How does a small protein get a grip on a surface that mixes exposed strand backbone, greasy side chains and charges of both signs? That was the problem posed by this site on an OmpA-like domain-containing protein from unclassified Candidatus Rokubacteria. All the structures and binding effects here came from computation rather than experiment.

Target: MENVQFESGRAEIQAKCADKIAKLAAWMNENRQVAIALDGHVDDTKANDNDPTLGGRRVSAVRGALIAAGIAPGRISAGTFGAREPVCRDATDECLALNRRVEVLGARP

Starting minibinder: MEEKIAKELYEAMKKGDKKALKKAKNKLKKLVGNNFAVDLSSPNKASAKIYKDGKPIMQVMFDGKTGKTIVFEPIKIQ

The two are predicted to dock like this:
Amino acid sequence: MENVQFESGRAEIQAKCADKIAKLAAWMNENRQVAIALDGHVDDTKANDNDPTLGGRRVSAVRGALIAAGIAPGRISAGTFGAREPVCRDATDECLALNRRVEVLGARP
Amino acid sequence: MEEKIAKELYEAMKKGDKKALKKAKNKLKKLVGNNFAVDLSSPNKASAKIYKDGKPIMQVMFDGKTGKTIVFEPIKIQ
Repeated sequence: MENVQFESGRAEIQAKCADKIAKLAAWMNENRQVAIALDGHVDDTKANDNDPTLGGRRVSAVRGALIAAGIAPGRISAGTFGAREPVCRDATDECLALNRRVEVLGARP
Repeated sequence: MEEKIAKELYEAMKKGDKKALKKAKNKLKKLVGNNFAVDLSSPNKASAKIYKDGKPIMQVMFDGKTGKTIVFEPIKIQ
């Protein structure tokens, strides 16, 4: 599954990511034994994104959307990794935007 | 191995045992080099995420409420 991307300094789910989250919720509803981990990340090269609470707020937005779609809270684990694991290190805005993300991993019984 | 380390991270965090925390992190370093990160931000769990080529390939989480370890992996849903 592709990462959920965010605008600099923001934790709101972008409209272009709504389908991605809806597909995840549908998949979890079809596979009720599955749990997921949501991991929040930031871009510490931008002052408004270098916020220790932002990764957690991004995860909370995605988690809240899944709960609103009917996913039991106990199936969703949340984590935050700050800027420690960049996926792109170039100084371009396109590259740095890839680091503003929530990653999704899954566990099956 | 990685599952046992997640529990060790949790127990070290709960006790405030800095030596045990460093020892658990060193076990990860021996397994995967510098290709890991830990999340101890919640008092109720400990997680280690393992990377290959800049991408997460595994996350192990010890859930302190249940006493269970959960392994998370990349998923494909479309």

Swaps always refer to the binder. Each design was built on and compared with the best so far, the reference, which changed only where I say so.

Design 1 made Gln78Asn at the binder's tail, which only grazed target Lys23. What came out was no real shift in predicted binding. Asn78 had no lasting contact, so there was probably little to lose.

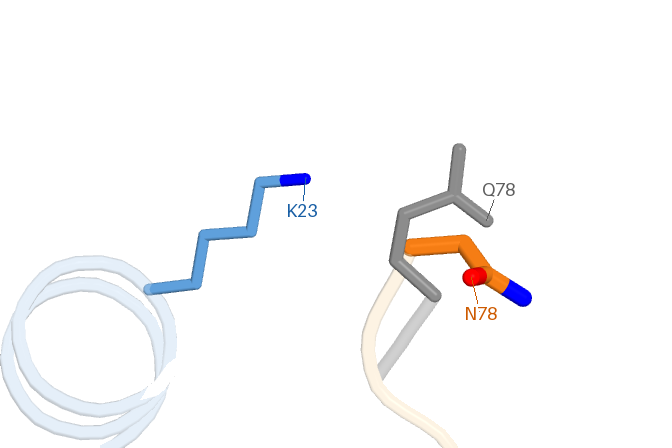
Gln78Asn near target Lys23, with the old side chain gray, the new one orange and target residues blue. Dashes in these pictures mark polar contacts in a single prediction; the discussion ignores those that don't recur across predictions.

Design 2 was Pro56Leu + Ile77Gln. The strand proline had rested on target Glu103 and Leu105, the loop isoleucine on target Met1, Leu24 and Trp27. For this variant, predicted affinity declined sharply. Leu56 kept only Leu105, and Gln77 hardly reached the target. A polar amide on that greasy patch was a plausible culprit, though not an isolated one.

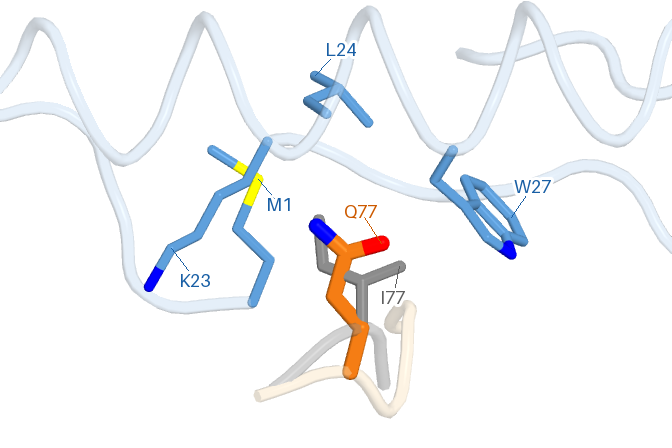
Ile77Gln beside target Met1, Lys23, Leu24 and Trp27.

Design 3 tried Pro56Lys alone, again replacing the ring against target Glu103 and Leu105. With it applied, modelled binding was reduced. Lys56 formed salt bridges to target Asp39 and Glu103, but the binder lost hydrogen bonds to target Ala78, Thr80 and Arg84. The new ion pairs apparently did not cover that cost.

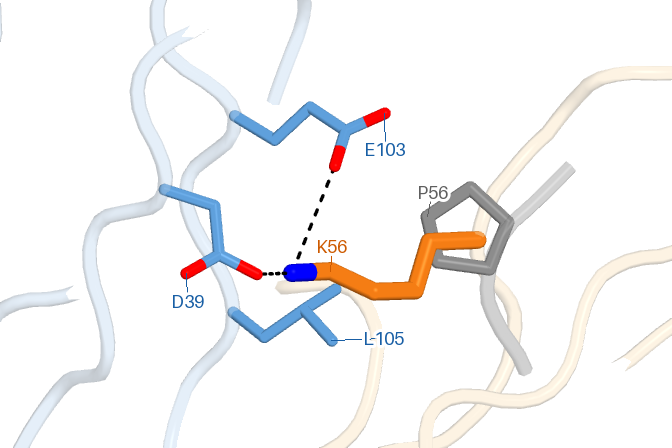
Pro56Lys with target Asp39, Glu103 and Leu105.

Design 4 combined Ala37Ser + Pro74Lys + Gln78Trp. Ala37 had sat against target Phe81 and Glu85, Pro74 against target Leu105, and Gln78 near target Lys23. The result was a large decline in predicted binding. No reliable pose emerged, leaving no contacts to explain it.

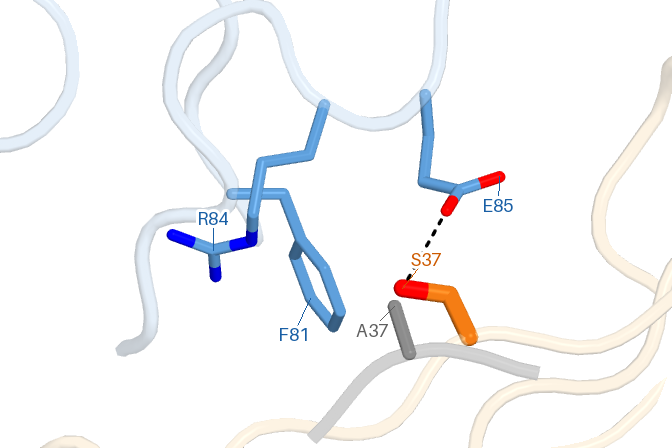
Ala37Ser with target Phe81, Arg84 and Glu85.

Design 5 was Val38Lys + Lys49Leu. Val38's backbone had hydrogen-bonded to target Arg84, while Lys49 paired with target Asp39 and Glu103, bonded to His41 and lay on Phe81. Computed affinity declined. Lys38 found a salt bridge to target Glu85, but Leu49 retained only Phe81. Removing the amine from that acidic cluster seemed the likelier cause.

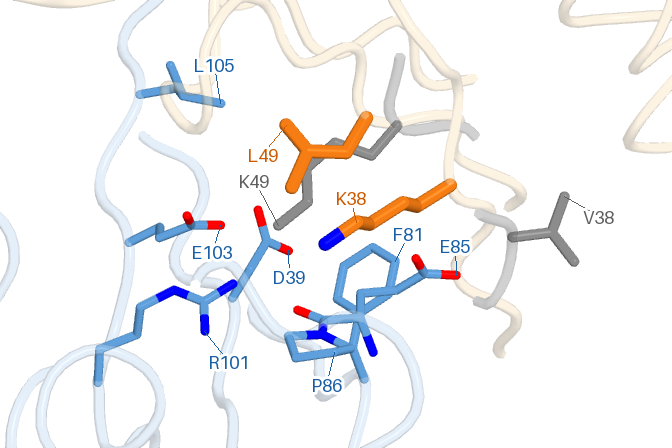
Lys49Leu and Val38Lys near target Asp39, Phe81, Glu85 and Glu103.

Design 6 was Val38Leu + Asp39Asn + Phe72Tyr. Besides Val38's backbone bond, this involved binder Asp39, which bonded to the target's Thr80 backbone and touched Phe81, and Phe72, which covered target Ile36, Ala37 and Leu105 through Ala107. Predicted binding was roughly maintained. Asn39 and Tyr72 preserved those contacts, while Leu38 lost the bond. Gains and losses may have cancelled.

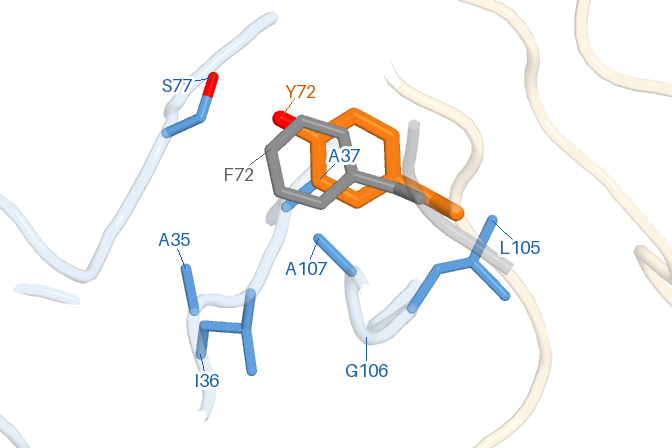
Phe72Tyr over target Ile36, Ala37 and Leu105 through Ala107.

Design 7 introduced Tyr51Leu + Gln59Glu on the binder's sheet, where Tyr51 leaned on target Glu85 and Gln59 skimmed target Ala37, Asp39 and Leu105. This gave an improvement in predicted binding and a new reference. Leu51 still met Glu85, and Glu59 settled onto Leu105. That packing may have helped, despite bringing a like charge near target Asp39.

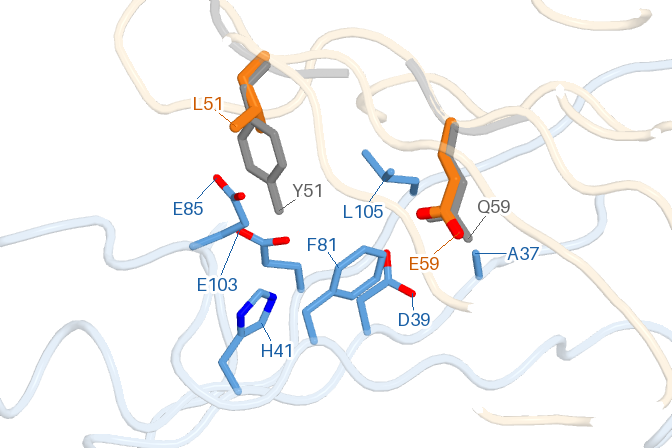
Gln59Glu and Tyr51Leu near target Asp39, Glu85 and Leu105.

Design 8 was Glu59Asp + Ile70Arg + Phe72Gln. Glu59 and Phe72 had both pressed on target Leu105, and Ile70 had brushed target Ala107. Modelled affinity fell steeply, with no trustworthy pose. Losing the aromatic ring from a nonpolar surface was one suspect among the three.

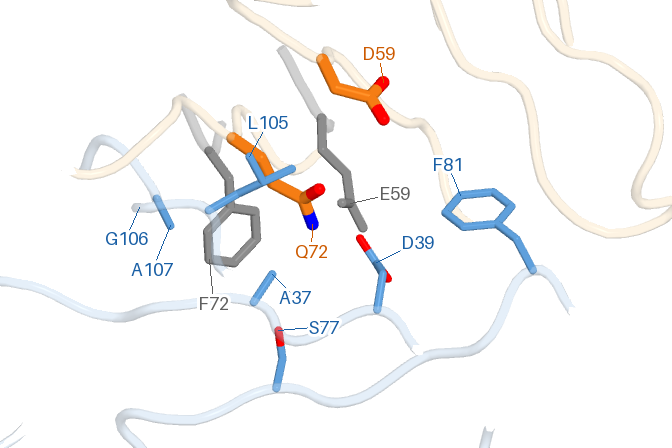
Phe72Gln and Glu59Asp near target Ala37, Asp39 and Leu105.

Design 9 was Phe36Ser + Leu51Phe + Phe72Leu. Phe36 had grazed target Glu85, Leu51 had rested on it, and Phe72 had covered its nonpolar patch. With these applied, predicted binding was reduced. All three replacements kept the same partners, so the contacts offered no explanation.

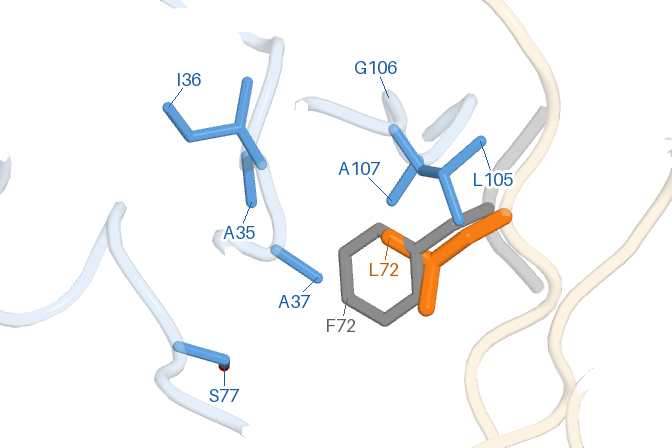
Phe72Leu over target Ile36, Ala37 and Leu105 through Ala107.

Design 10 made Ile75Asp, at a loop residue that lay on target Trp27 and Gly106 and paired backbones with target Met1. It brought a decline in computed binding. Asp75 held none of these contacts, presumably because a carboxylate prefers water to a greasy surface.

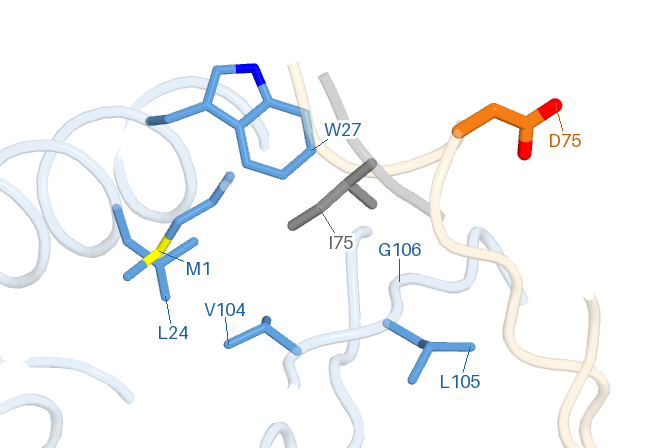
Ile75Asp near target Met1, Trp27 and Gly106.

Design 11 was Ser47Arg + Leu51Arg + Pro56Val. Ser47 had no stable partner, Leu51 touched target Glu85, and Pro56 touched target Glu103 and Leu105. Predicted affinity improved, making this the reference. Arg47 reached along a target strand, hydrogen-bonding to Ser77 and the Ala78 backbone and lying over Gly79. Arg51 added a salt bridge to Glu85, and Val56 kept Leu105. Either arginine could have supplied the gain.

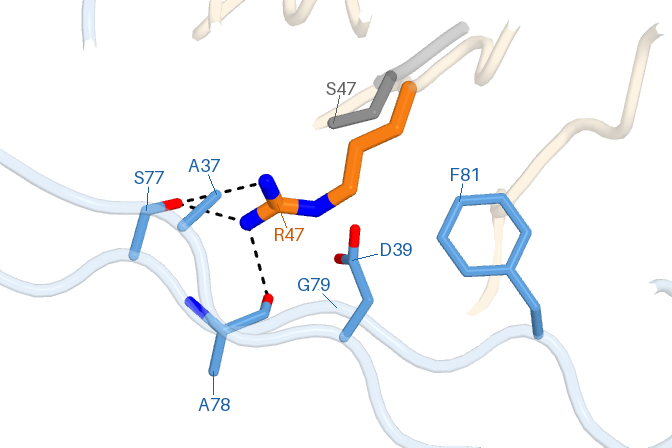
Ser47Arg alongside target Ser77, Ala78 and Gly79.

Design 12 tested Glu59Ala, removing a side chain that sat on target Leu105 and near target Asp39. Modelled binding was reduced. Ala59 scarcely reached Leu105, suggesting that the lost packing outweighed any relief from charge repulsion.

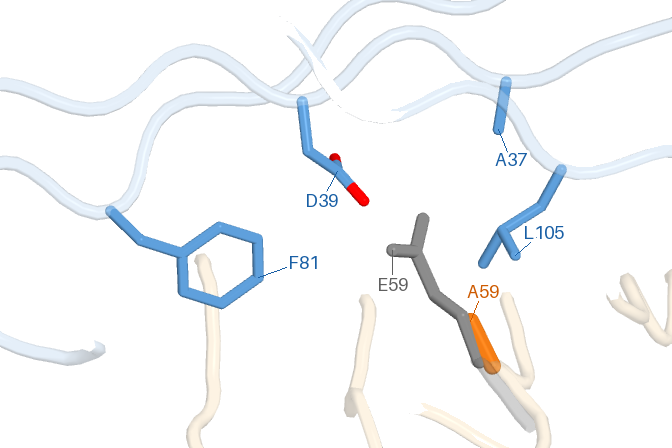
Glu59Ala with target Asp39 and Leu105.

Design 13 revisited Phe72Tyr on its own, at the ring covering target Ile36, Ala37 and Leu105 through Ala107. What came out was an improvement in predicted binding, and it became the reference. Tyr72 touched the same residues, so the hydroxyl's benefit went unexplained. The accompanying swaps or the different background may have hidden it in design 6.

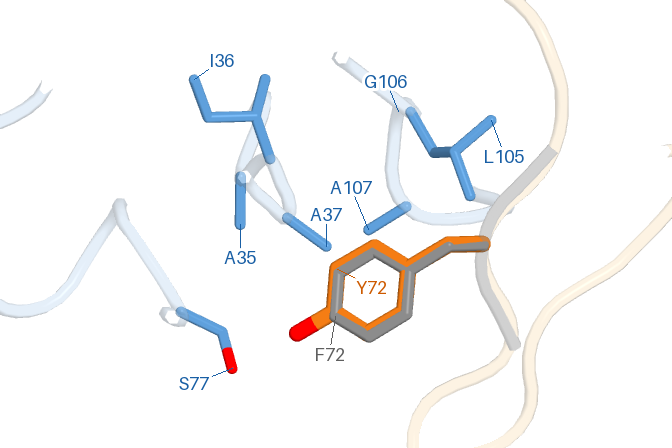
Phe72Tyr against target Ile36, Ala37 and Leu105 through Ala107.

Design 14 was Val38Leu + Lys45Glu + Met58Lys. Val38 had its backbone bond to target Arg84, while Lys45 and Met58 only skimmed target Ser77 and Arg108, respectively. Computed affinity improved, and all three swaps entered the reference. Leu38 kept the bond, Glu45 and Lys58 made little or no contact, and the binder let go of Arg108. Nothing there accounted for the gain.

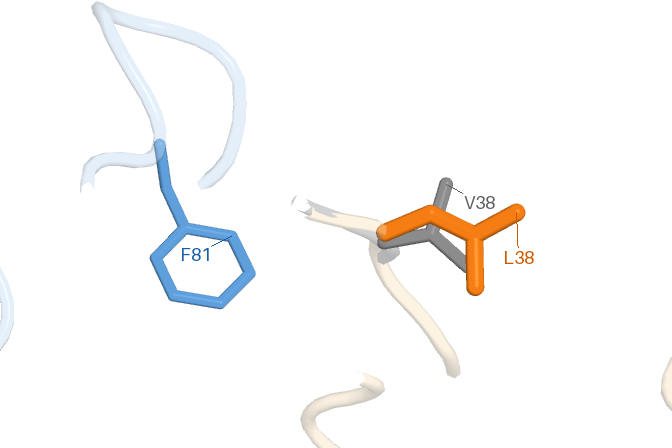
Val38Leu near target Phe81.

Design 15 was Ala37Leu + Asp39Leu + Lys49Leu. All three had touched target Phe81, with binder Asp39 also bonding to the target's Thr80 backbone and Lys49 to target His41 and Glu103. Predicted binding was greatly reduced. The leucines still met Phe81, but those polar links vanished, as did Leu38's bond to target Arg84. Grease apparently could not replace them.

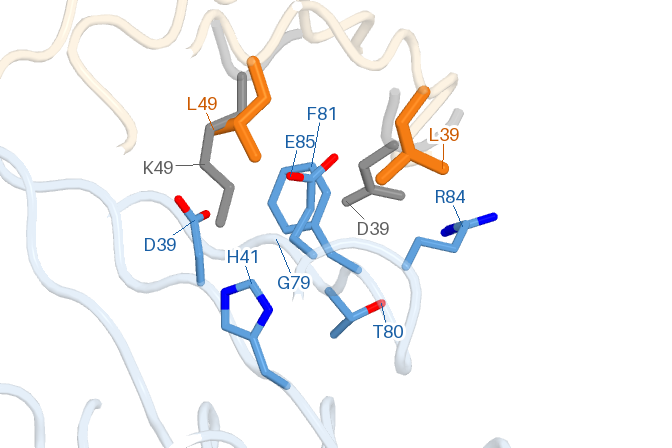
Lys49Leu and Asp39Leu near target His41, Thr80 and Phe81.

Design 16 introduced Met61His at a strand position in glancing contact with target Ser77. A large decline in modelled binding followed. His61 hydrogen-bonded to Ser77, but binder Arg47 came off target Gly79 and Phe81. The stiffer, polar ring may have disturbed its neighbor.

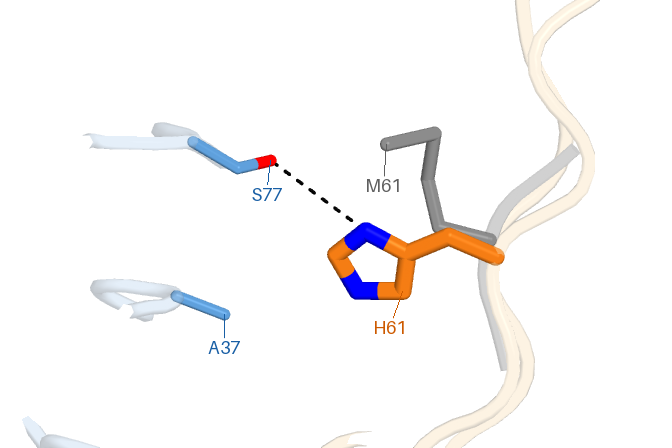
Met61His with target Ala37 and Ser77.

Design 17 made Glu73Asp, at a residue whose backbone paired with target Gly106. Predicted affinity held about steady, and the reference stayed. Asp73 kept that pairing and added a salt bridge to target Arg108, perhaps too exposed to count for much.

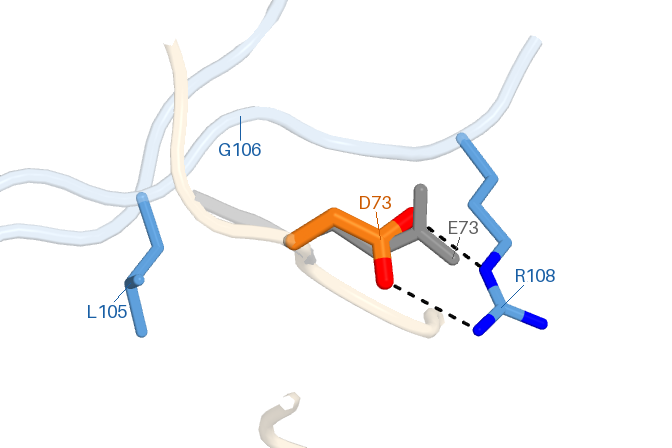
Glu73Asp with target Leu105, Gly106 and Arg108.

Design 18 was Tyr72Arg, replacing the ring on the target's nonpolar strand patch. With it applied, computed binding dropped heavily. Arg72 lost target Ile36, and the binder's bonds to target Thr80 and Arg84 also went. A flexible, charged chain was probably a poor substitute for an aromatic face.

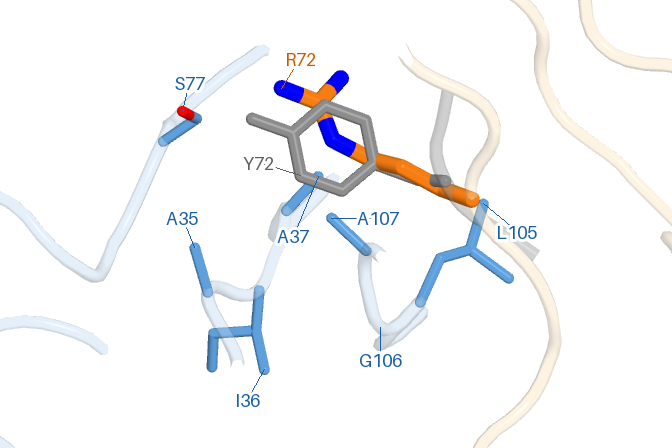
Tyr72Arg over target Ile36, Ala37 and Leu105 through Ala107.

Design 19 was Leu38Asn + Glu59Tyr + Val71Trp. Leu38's backbone had bonded to target Arg84, Glu59 had lain on target Leu105, and Val71 had brushed target Gly106 and Ala107. It produced a large decline in predicted binding and no dependable pose. Crowding by the bigger rings was possible, but only a guess.

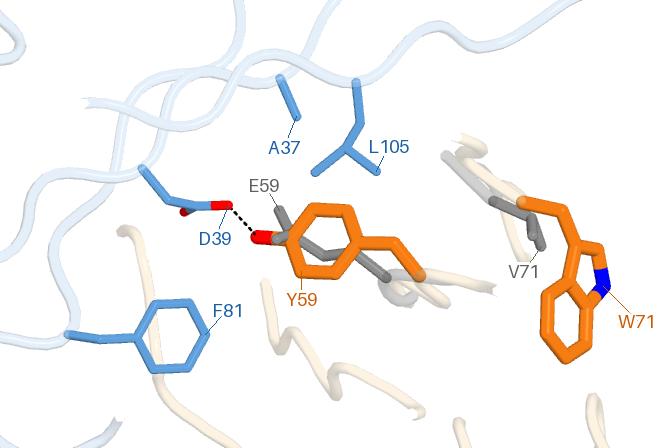
Glu59Tyr and Val71Trp near target Ala37, Asp39, Phe81 and Leu105.

The best overall was design 14, with a confidently modelled interface and far better predicted binding than the start. It carried Val38Leu + Lys45Glu + Ser47Arg + Tyr51Arg + Pro56Val + Met58Lys + Gln59Glu + Phe72Tyr.

Its sequence: MEEKIAKELYEAMKKGDKKALKKAKNKLKKLVGNNFALDLSSPNEARAKIRKDGKVIKEVMFDGKTGKTIVYEPIKIQ

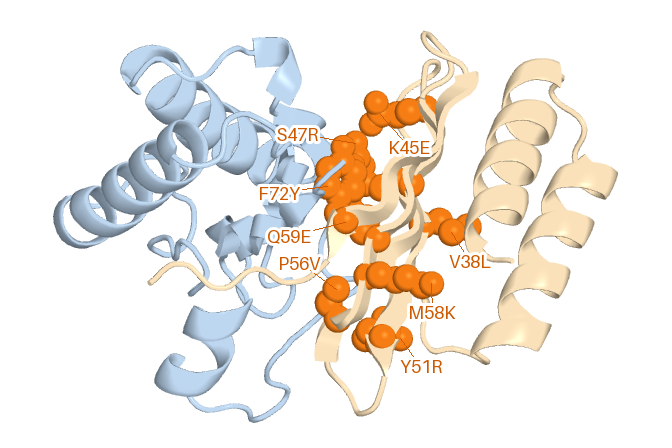
The whole final complex, with the target pale blue, the binder pale orange and side chains that differ from the start as orange spheres.

So what did this target want? On its nonpolar side, the predictions favored an aromatic at binder position 72, preferably tyrosine, and enough length at 59 to reach target Leu105, as glutamate had. They also favored isoleucines at 75 and 77 against target Trp27, with backbone pairing from binder 73 and 75 to target Gly106 and Met1.

Around target Phe81, the favored designs kept binder Ala37, a hydrogen-bonding side chain at 39, and Lys49 aimed at target His41 and Glu103. Arginines at 47 and 51 suited the target's Ser77 strand and Glu85, though they were only tested together with Val56.

The predictions argued against charge at binder 72 or 75, lysine at 56, histidine at 61, and trading the polar links at 39 and 49 for leucines. A new salt bridge or hydrogen bond was no guarantee of better predicted binding, especially when existing contacts gave way.